Engineer: The target is an adenosylmethionine decarboxylase from a Desulfurococcaceae archaeon, and the binder is a 64-residue minibinder.

Target sequence: MGGSSAYLPVGRHLYANLYDADPSLLGDERILVDSVLEALKQEGINVVDVKSWSFGGKKGGVSVIAVLEGAHVVIHTWVEYRYATLDVLVTGDHDPARIFERVKAVLKPRSYKVGFTYRGGTGGERELTTGS

Starting binder: GEWLRVEPSASDAEAEAALRRYVEEEAAEEGVDAAVYRPGALQVLRTLREYSPDEVIHLEVPVN

Here is the predicted structure of the unmutated complex.
């Protein structure tokens, strides 16, 4: 391991756009909070704190922010647009897609787009290795 | 970068090969090592296919 990039990433980050989800679920603060907490419980991830807010008005929507140790899960919804964003940052070798899929199973969007990247580490620069 | 599209009809071997090519291309464009990004991206792809085997996957893996 000497001489290689020893700056392993600190987090695995999945972000997603969820399209055409049920407006009644997107506007339900309790269901959204519960979906995040249950997903994290099933993955054995401790939650430091959770904050949420239900917005009024024509657009409606909910925000949920779960604070994890050096990490987070965030949902924002727009009821009028039938749209949600989901942001899953986990540490170690936890699988952010498992959290995404558990939340998606609750929201049942008709389609989605997903991005994945690592957070932290060397910033993408290659370092010399010692004999790989 | 571009989004990788994976059809549910693709075999696991086809889907994973497509993801490997995608990550190699993205890494080459940014001048970074694809090997850094490949294991986590494969983990995500496998989980998406396992949980939602009938869905089209649109996945991007930005590398920097």
């Amino acid at each position: 391991m000497g001489g290689s990039s020893a700056y392993l990433p600190v987090g695995r980050h999945l972000y997603a756009n969820l399209y055409d989800a049920d407006p009644s679920l997107l506007g339900d603060e309790r269901i959204l909070v519960d979906s995040v907490l249950e997903a994290l419980k099933q993955e054995g991830i401790n939650v430091v704190d959770v904050k949420s807010w239900s917005f009024g008005g024509k657009k409606g929507g909910v925000s949920v922010i779960a604070v994890l140790e050096g990490a987070h899960v965030v949902i924002h919804t727009w009821v009028e647009y039938r749209y949600a964003t989901l942001d899953v940052l986990v540490t170690g070798d936890h699988d952010p897609a498992r959290i995404f899929e558990r939340v998606k199973a609750v929201l049942k969007p008709r389609s989605y787009k997903v991005g994945f990247t690592y957070r932290g580490g060397t910033g993408g620069e290659r370092e010399l290795t010692t004999g790989s | 970068g571009e989004w990788l599209r994976v059809e549910p009809s693709a075999s696991d071997a086809e889907a994973e090969a497509a993801l490997r090519r995608y990550v190699e291309e993205e890494a080459a464009e940014e001048g970074v090592d694809a090997a850094v990004y490949r294991p986590g991206a494969l983990q995500v792809l496998r989980t998406l296919r396992e949980y939602s085997p009938d869905e089209v996957i649109h996945l991007e893996v930005p590398v920097n």

Where does it sit?

Analyst: Its second strand pairs with the target's strand at Val114 and Phe116, while its second helix lies against the target's Asp95 and the helix carrying Ala97, Arg98, Phe100 and Glu101. All structures and binding outcomes here are computed predictions, not measurements.

Engineer: Each mutant is compared with the parent, the best binder so far. Take W3Y+Y51M. Loop residue Trp3 rests on target Lys113 and Val114; helical Tyr51 lies against target Arg98 and Glu101, hydrogen-bonding to the arginine. Does predicted binding improve?

Analyst: Yes, it improves, and this becomes the parent. Tyr3 keeps only target Lys113, and Met51 keeps the packing without the hydrogen bond. Flexible methionine may fit better between those long charged side chains, but neither replacement is isolated.

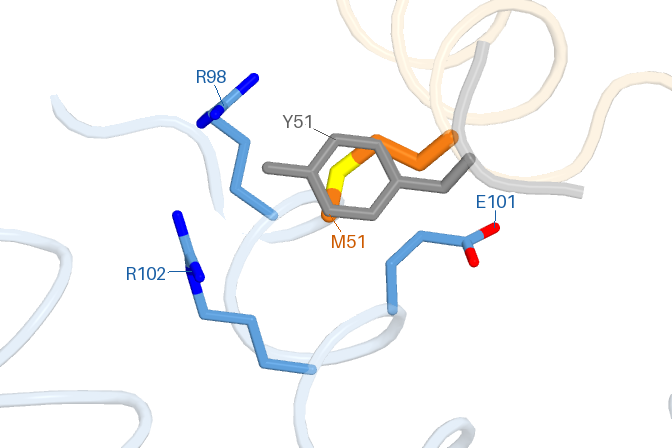
Y51M beside target Arg98, Glu101 and Arg102, with the old side chain gray, the new one orange and target residues blue. Only one of the repeated predictions is pictured each time, with dashes for its possible hydrogen bonds; the text goes by what most predictions agree on, which may be fewer bonds.

Engineer: What happens with D33S+A41K+L48Y+V56T? Binder Asp33 has no steady contact, Ala41 and Val56 graze target Phe116 and Tyr112 respectively, and helical Leu48 sits against target Phe100 and Glu101.

Analyst: Predicted binding deteriorates sharply, and no reliable placement emerges. Tyrosine may be too bulky at 48, though any of the replacements could contribute.

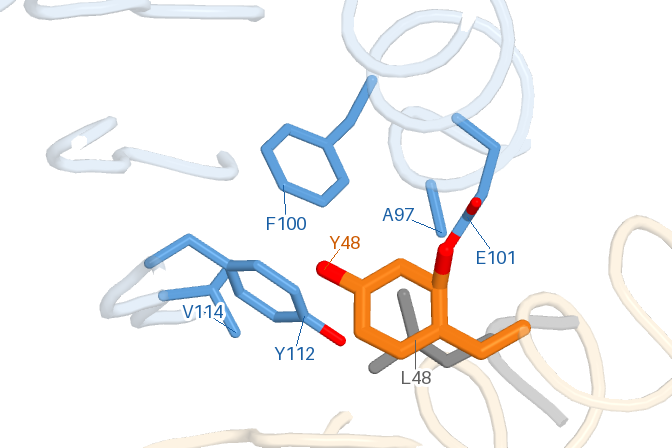
L48Y amid target Ala97, Phe100, Glu101, Tyr112 and Val114.

Engineer: How would you classify P39Y+A41V? In the binder's helix, Pro39 just brushes target Tyr118, as Ala41 does target Phe116.

Analyst: Strongly affinity-reducing, as modelled. Tyr39 reaches target Glu127 and Val41 presses on target Phe116. Those contacts don't explain the loss, though branched valine generally suits helices less than alanine.

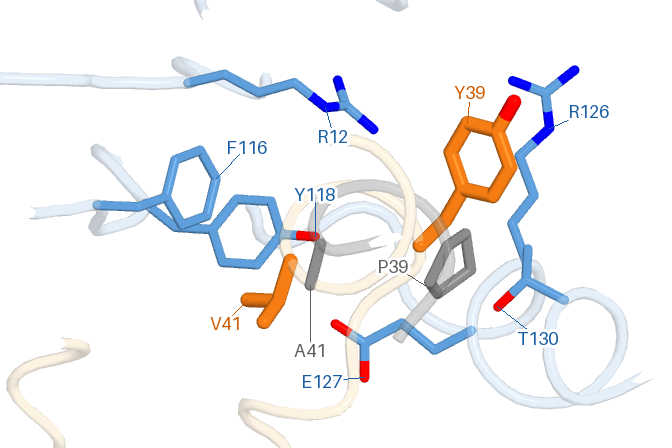
P39Y+A41V near target Phe116, Tyr118 and Glu127.

Engineer: Is the interaction likely to be reinforced by P39A+L59E? Besides Pro39, this replaces Leu59, which lies on target Val114 and Gly115 from the binder's strand.

Analyst: No, it is predicted to be badly undermined, with the binder's position left uncertain. A charge probably suits that nonpolar contact poorly.

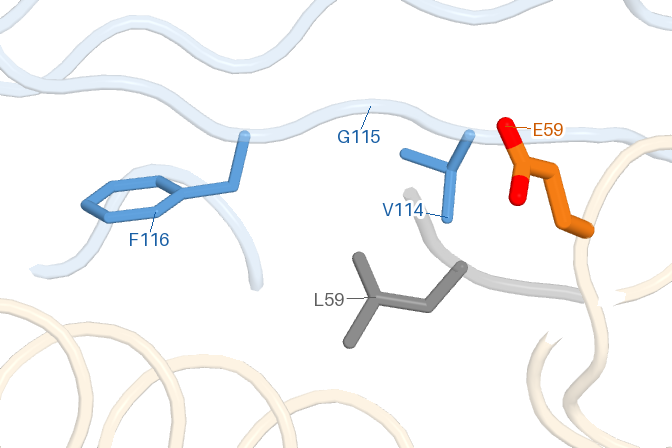
L59E laid onto the parent's pose, by target Val114, Gly115 and Phe116.

Engineer: Is Y3W+V36E+H58E+N64Q an improvement? Binder Tyr3 touches target Lys113, helical Val36 skims target Tyr118, and His58 contacts target Lys113 while pairing backbones with target Val114. Terminal Asn64 has no steady partner.

Analyst: Yes, a predicted improvement, and the new parent. Trp3 regains target Val114, Glu58 keeps histidine's contacts, and Gln64 stays free. Glu36 hydrogen-bonds to target Thr122, plausibly anchoring that loop, although the credit can't be divided.

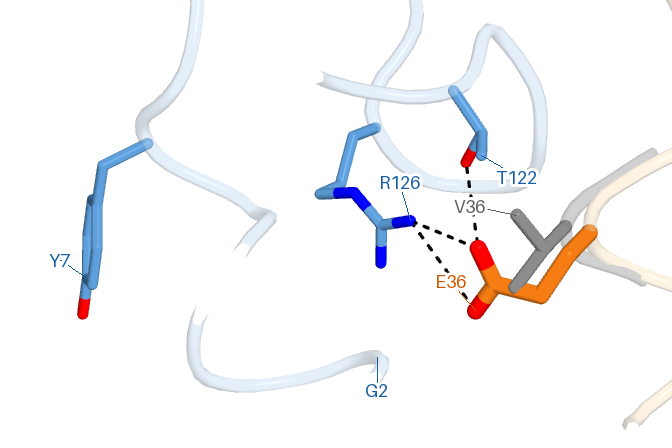
V36E near target Thr122 and Arg126.

Engineer: Should I expect E36D+L48A to leave binding intact or change it? Binder Glu36 bonds to target Thr122, and Leu48 covers target Phe100 and Glu101.

Analyst: Expect a change for the worse. Asp36 touches target Thr122 without the hydrogen bond, and Ala48 hardly reaches target Glu101. Both side chains may simply be too short.

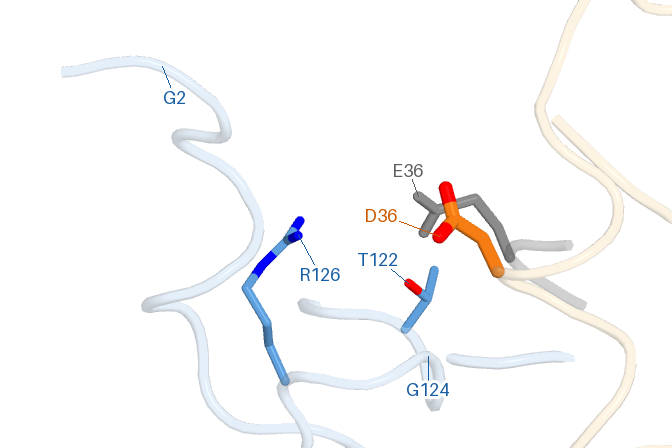
E36D near target Thr122, Gly124 and Arg126.

Engineer: Does E36V+M51E bind better than the parent in the prediction? It replaces Glu36, the partner of target Thr122, and Met51, which lies along target Arg98 and Glu101.

Analyst: No, predicted binding declines. Binder Glu51 and Glu50 form salt bridges with target Arg98, but Val36 trades the hydrogen bond for contact with target Leu128, and binder Tyr37 leaves target Tyr118. Exposed salt bridges may not repay those losses.

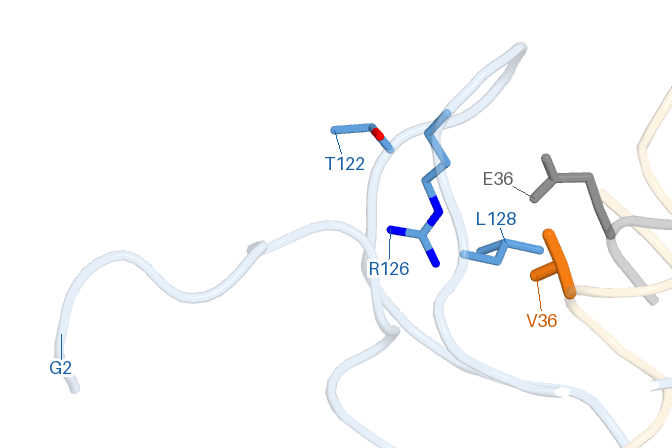
E36V near target Thr122, Arg126 and Leu128.

Engineer: What happens when the binder carries A35G+T47N? In its helix, Ala35 grazes target Gly124, while Thr47 hydrogen-bonds to target Asp95 and nestles against it, Ala97 and Arg98.

Analyst: Binding probably deteriorates. Asn47 hydrogen-bonds to target Asp95 and Arg98 but packs only on the latter, and Gly35 has no steady contact. The binder shifts, losing its bond to target Thr122. Threonine's snug shape may matter, and glycine may loosen the helix.

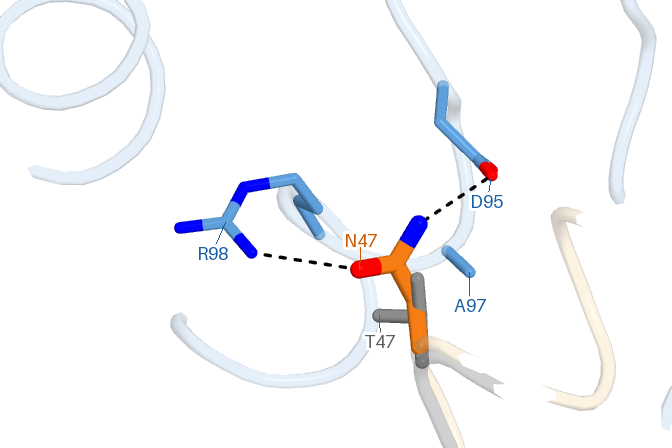
T47N beside target Asp95, Ala97 and Arg98.

Engineer: Classify Y37H+L48D+S52Y+P62D. Binder Tyr37 leans on target Tyr118, and Leu48 on target Phe100 and Glu101. Loop residue Ser52 hydrogen-bonds to target Glu101 and Lys104, while strand residue Pro62 touches target Tyr15 and bonds through its backbone to target Thr117.

Analyst: Predicted to be severely affinity-reducing, with no trustworthy pose. Asp48 would put an acid by target Phe100 and Glu101, and Tyr52 could crowd serine's partners, but the cause is unresolved.

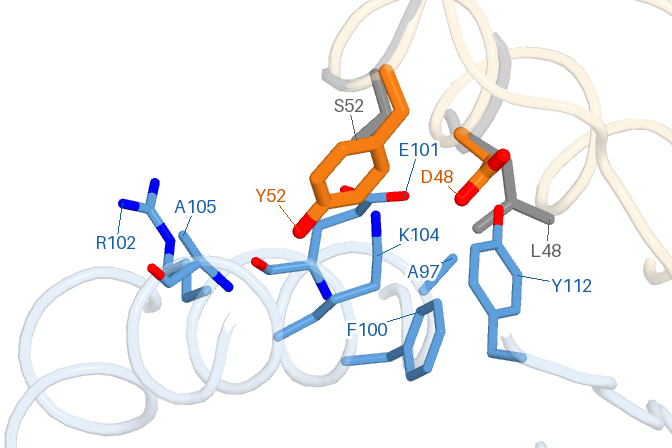
L48D+S52Y laid onto the parent's pose, near target Phe100, Glu101 and Lys104.

Engineer: Might E36D+T47V+E55Q+E60D reinforce the interaction? Binder Glu36, Thr47 and Glu60 hydrogen-bond to target Thr122, Asp95 and Tyr15 respectively. Loop residue Glu55 forms a salt bridge with target Lys104, close to the like-charged target Glu101.

Analyst: No, it is likely undermined, and heavily. Asp36, Val47 and Asp60 each lose that hydrogen bond, though the backbone pairing survives. Gln55 holds target Lys104 with only a hydrogen bond. The polar losses probably add up.

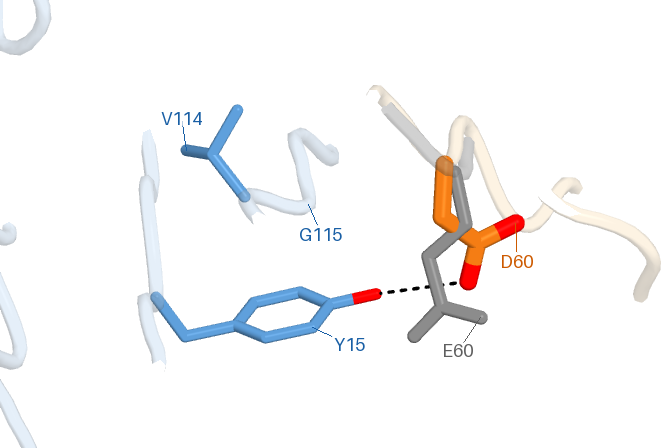
E60D beside target Tyr15, Val114 and Gly115.

Engineer: Does A35L+E58Q improve on the parent? Binder Ala35 skims target Gly124; Glu58 lies against target Lys113 and pairs with target Val114.

Analyst: No, it's predicted to be on par, so the parent stays. Leu35 merely brushes target Glu125, and Gln58 preserves glutamate's contacts, suggesting that the charge at 58 is dispensable.

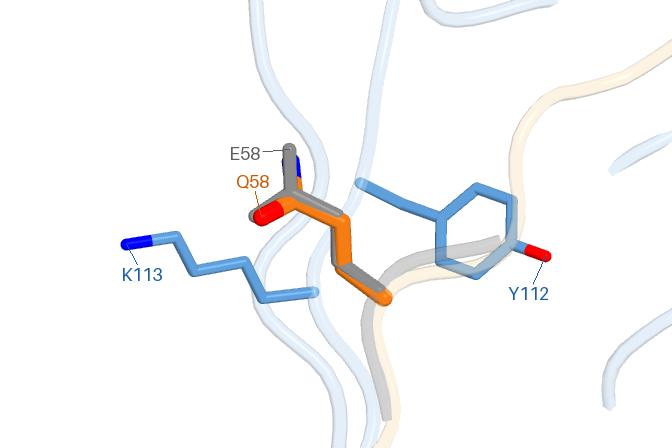
E58Q beside target Tyr112 and Lys113.

Engineer: Should A41M+L48F leave binding intact? Binder Ala41 is only lightly against target Phe116, and Leu48 meets target Phe100 and Glu101.

Analyst: The prediction changes greatly for the worse. Met41 packs against target Phe116, and Phe48 extends to target Leu14, Ala97 and Val114, yet binder Glu36 loses target Thr122. The added bulk may disturb the helix's seating despite touching more.

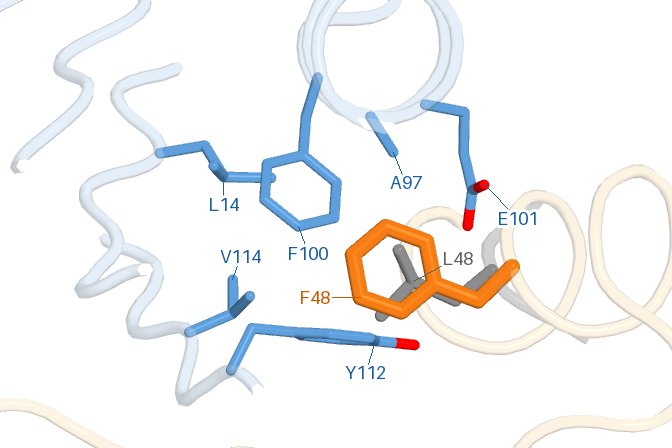
L48F amid target Leu14, Ala97, Phe100, Glu101 and Val114.

Engineer: Is predicted binding better with E36V+E58W? Binder Glu36 holds target Thr122, and Glu58 contacts target Lys113 and Val114.

Analyst: No, it declines. Trp58 makes the same contacts as glutamate, while Val36 settles against target Gly124 and Arg126. Losing the bond to target Thr122 is a plausible cause, though tryptophan may contribute.

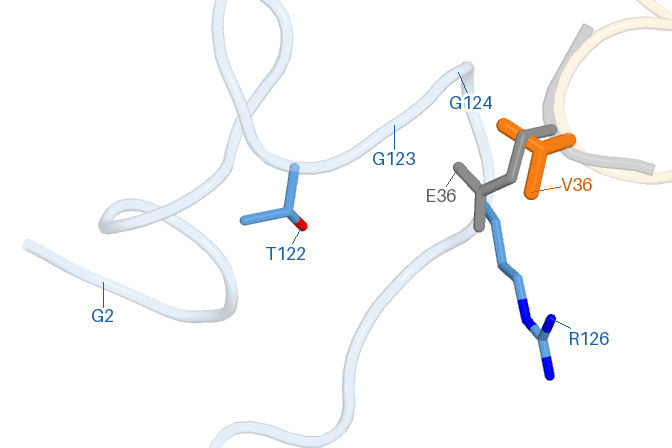
E36V near target Thr122, Gly124 and Arg126.

Engineer: What about Y37F+V44P+T47I+M51Y, all in the binder's helix? Tyr37 touches target Tyr118; Val44, target Ala97 and Phe116; Thr47, target Asp95, Ala97 and Arg98; and Met51, target Arg98 and Glu101.

Analyst: Predicted binding falls steeply, and the binder finds no dependable position. Proline at 44 probably disrupts the helix, and isoleucine lacks the hydroxyl that threonine offers target Asp95.

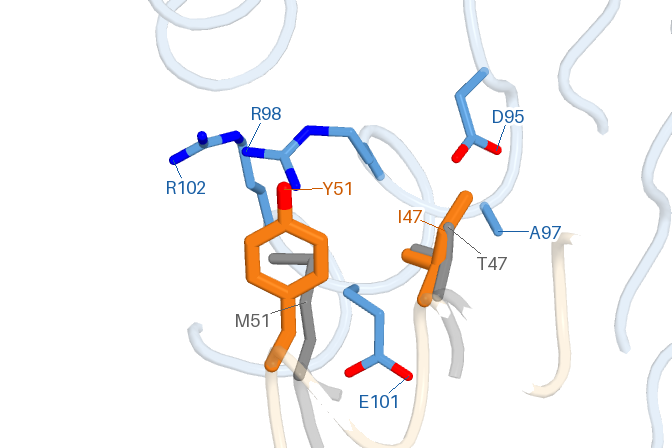
T47I+M51Y laid onto the parent's pose, by target Asp95, Arg98 and Glu101.

Engineer: How does Q43K+P62Q classify? Helical Gln43 rests on target Asp95, and Pro62 touches target Tyr15, with a backbone bond to target Thr117.

Analyst: Affinity-enhancing in the prediction, so it becomes the parent. Gln62 keeps the bond to target Thr117 and adds backbone pairing with target Phe116, probably because it has the backbone NH that proline lacks. Lys43 stays on target Asp95, where its positive charge may help too. Binder Val44 also gains target Leu14.

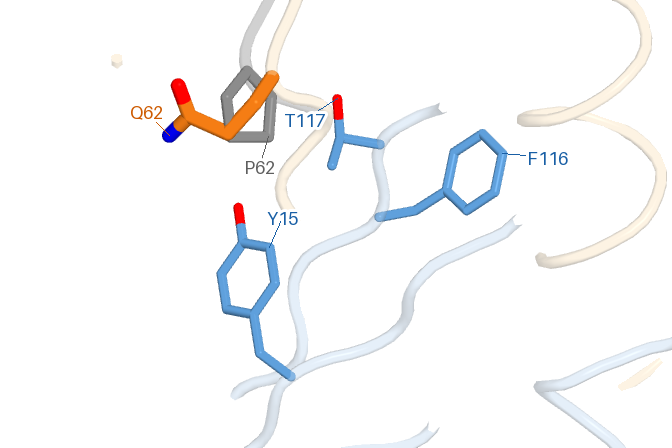
P62Q beside target Tyr15, Phe116 and Thr117.

Engineer: Is V44I+L48Y likely to reinforce the interaction? Binder Val44 now sits on target Leu14 and Phe116, and Leu48 on target Phe100 and Glu101.

Analyst: No, it is predicted to weaken greatly. Ile44 exchanges target Leu14 for Pro96 and Ala97, while Tyr48 spreads to target Leu14, Ala97 and Val114. Together they may overfill this nonpolar patch.

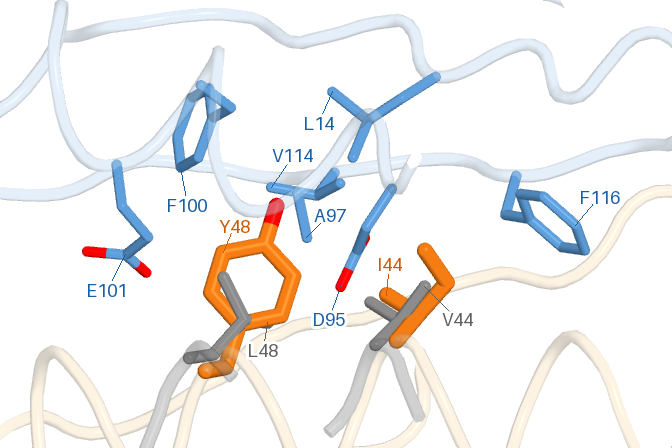
V44I+L48Y amid target Leu14, Ala97, Phe100, Val114 and Phe116.

Engineer: Is P39H+E58R a step forward? Binder Pro39 now touches target Glu125, and Glu58 still meets target Lys113 and Val114.

Analyst: No, predicted binding is about level, and the parent stands. His39 has no steady contact; Arg58 retains glutamate's contacts and adds target Tyr112. Even a charge reversal seems tolerable, probably because the pairing uses the backbone.

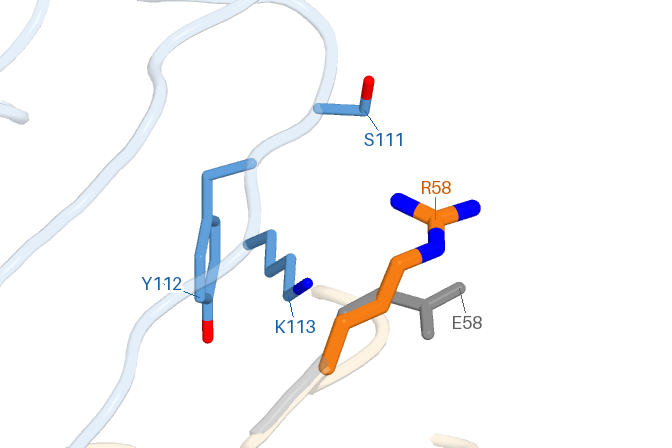
E58R beside target Ser111, Tyr112 and Lys113.

Engineer: Would G40L+M51Q+E55W+Q64H change binding? Helical Gly40 bonds through its backbone to target Tyr118, Met51 lies on target Arg98 and Glu101, Glu55 pairs with target Lys104, and Gln64 is free.

Analyst: Yes, much for the worse, as computed. Leu40 pushes against target Arg12, Phe116 and Tyr118 without the backbone bond, and Gln51 loses target Arg98. Trp55 gives up the salt bridge to lie along target Pro109 through Tyr112, while His64 hydrogen-bonds to target Thr117. Glycine may be what lets the helix approach closely.

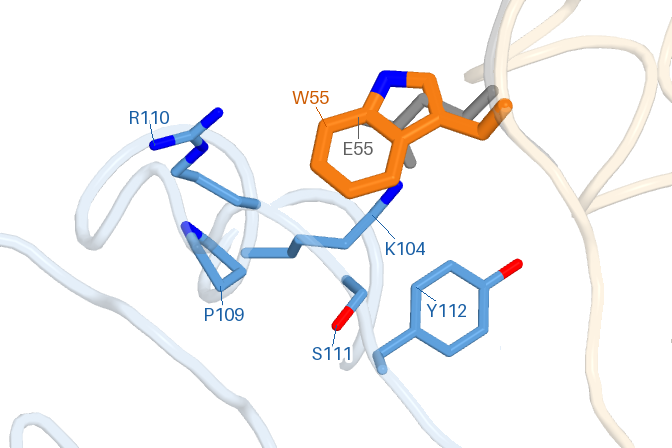
E55W near target Lys104 and Pro109 through Tyr112.

Engineer: Does E58W+E60F improve predicted binding? Binder Glu58 contacts target Lys113 and Val114; Glu60 packs against and hydrogen-bonds to target Tyr15, and pairs backbones with target Val114 and Phe116.

Analyst: No, it declines. Trp58 keeps its contacts and Phe60 the backbone pairing, but Phe60 loses target Tyr15, which bonds to binder Gln62 instead. Glutamate probably suits that tyrosine better, though Trp58 also accompanied an earlier decline.

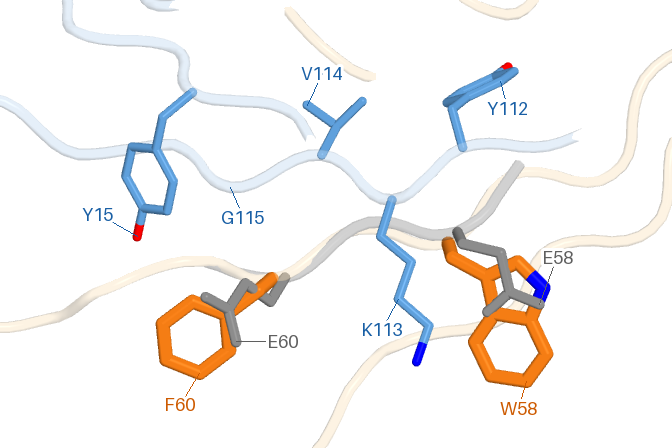
E58W+E60F near target Tyr15, Lys113 and Val114.

Engineer: Which design is best overall?

Analyst: The Q43K+P62Q mutant, predicted to bind far better than the start, with a confidently modelled interface. It carries V36E+Q43K+Y51M+H58E+P62Q+N64Q, with Trp3 restored.

Final binder: GEWLRVEPSASDAEAEAALRRYVEEEAAEEGVDAAEYRPGALKVLRTLREMSPDEVIELEVQVQ

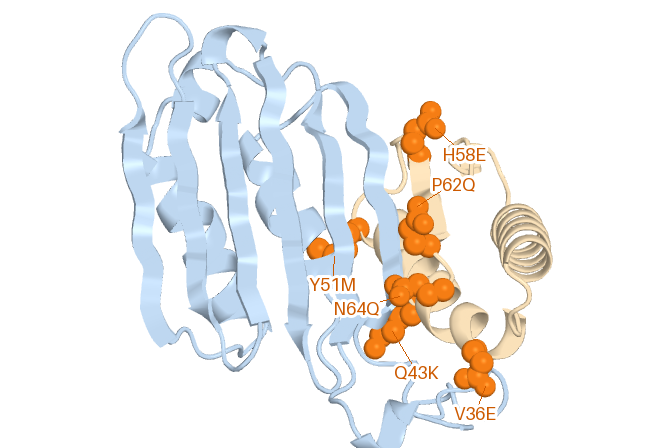
The final complex, with the target pale blue, the binder pale orange and side chains that differ from the start as orange spheres.

Engineer: What does this target want from a binder?

Analyst: The predictions favor a paired strand beside a closely fitted helix, though every mutant combines replacements, so individual preferences are inferences. On the binder's strand, they favor backbone pairing from 58, 60 and 62 to target Val114 and Phe116, with nonpolar Leu59, Glu60 reaching target Tyr15, and a backbone NH at 62. Position 58 appears to accept glutamate, glutamine or arginine.

On the binder's helix, they favor small Gly40 and Ala41, medium-sized Val44 and Leu48 against target Leu14, Phe116 and Phe100, and Met51 along target Arg98 and Glu101. The favored polar anchors are Glu36 to target Thr122, Thr47 to target Asp95, and Ser52 and Glu55 to target Lys104, with Lys43 beside target Asp95.

They disfavor aromatic bulk or alanine at 48, larger residues at 40 and 41, acids at 48 or 59, proline at 44, and shortening Glu36 or Glu60. In these models, fit appears to matter more than touching extra surface.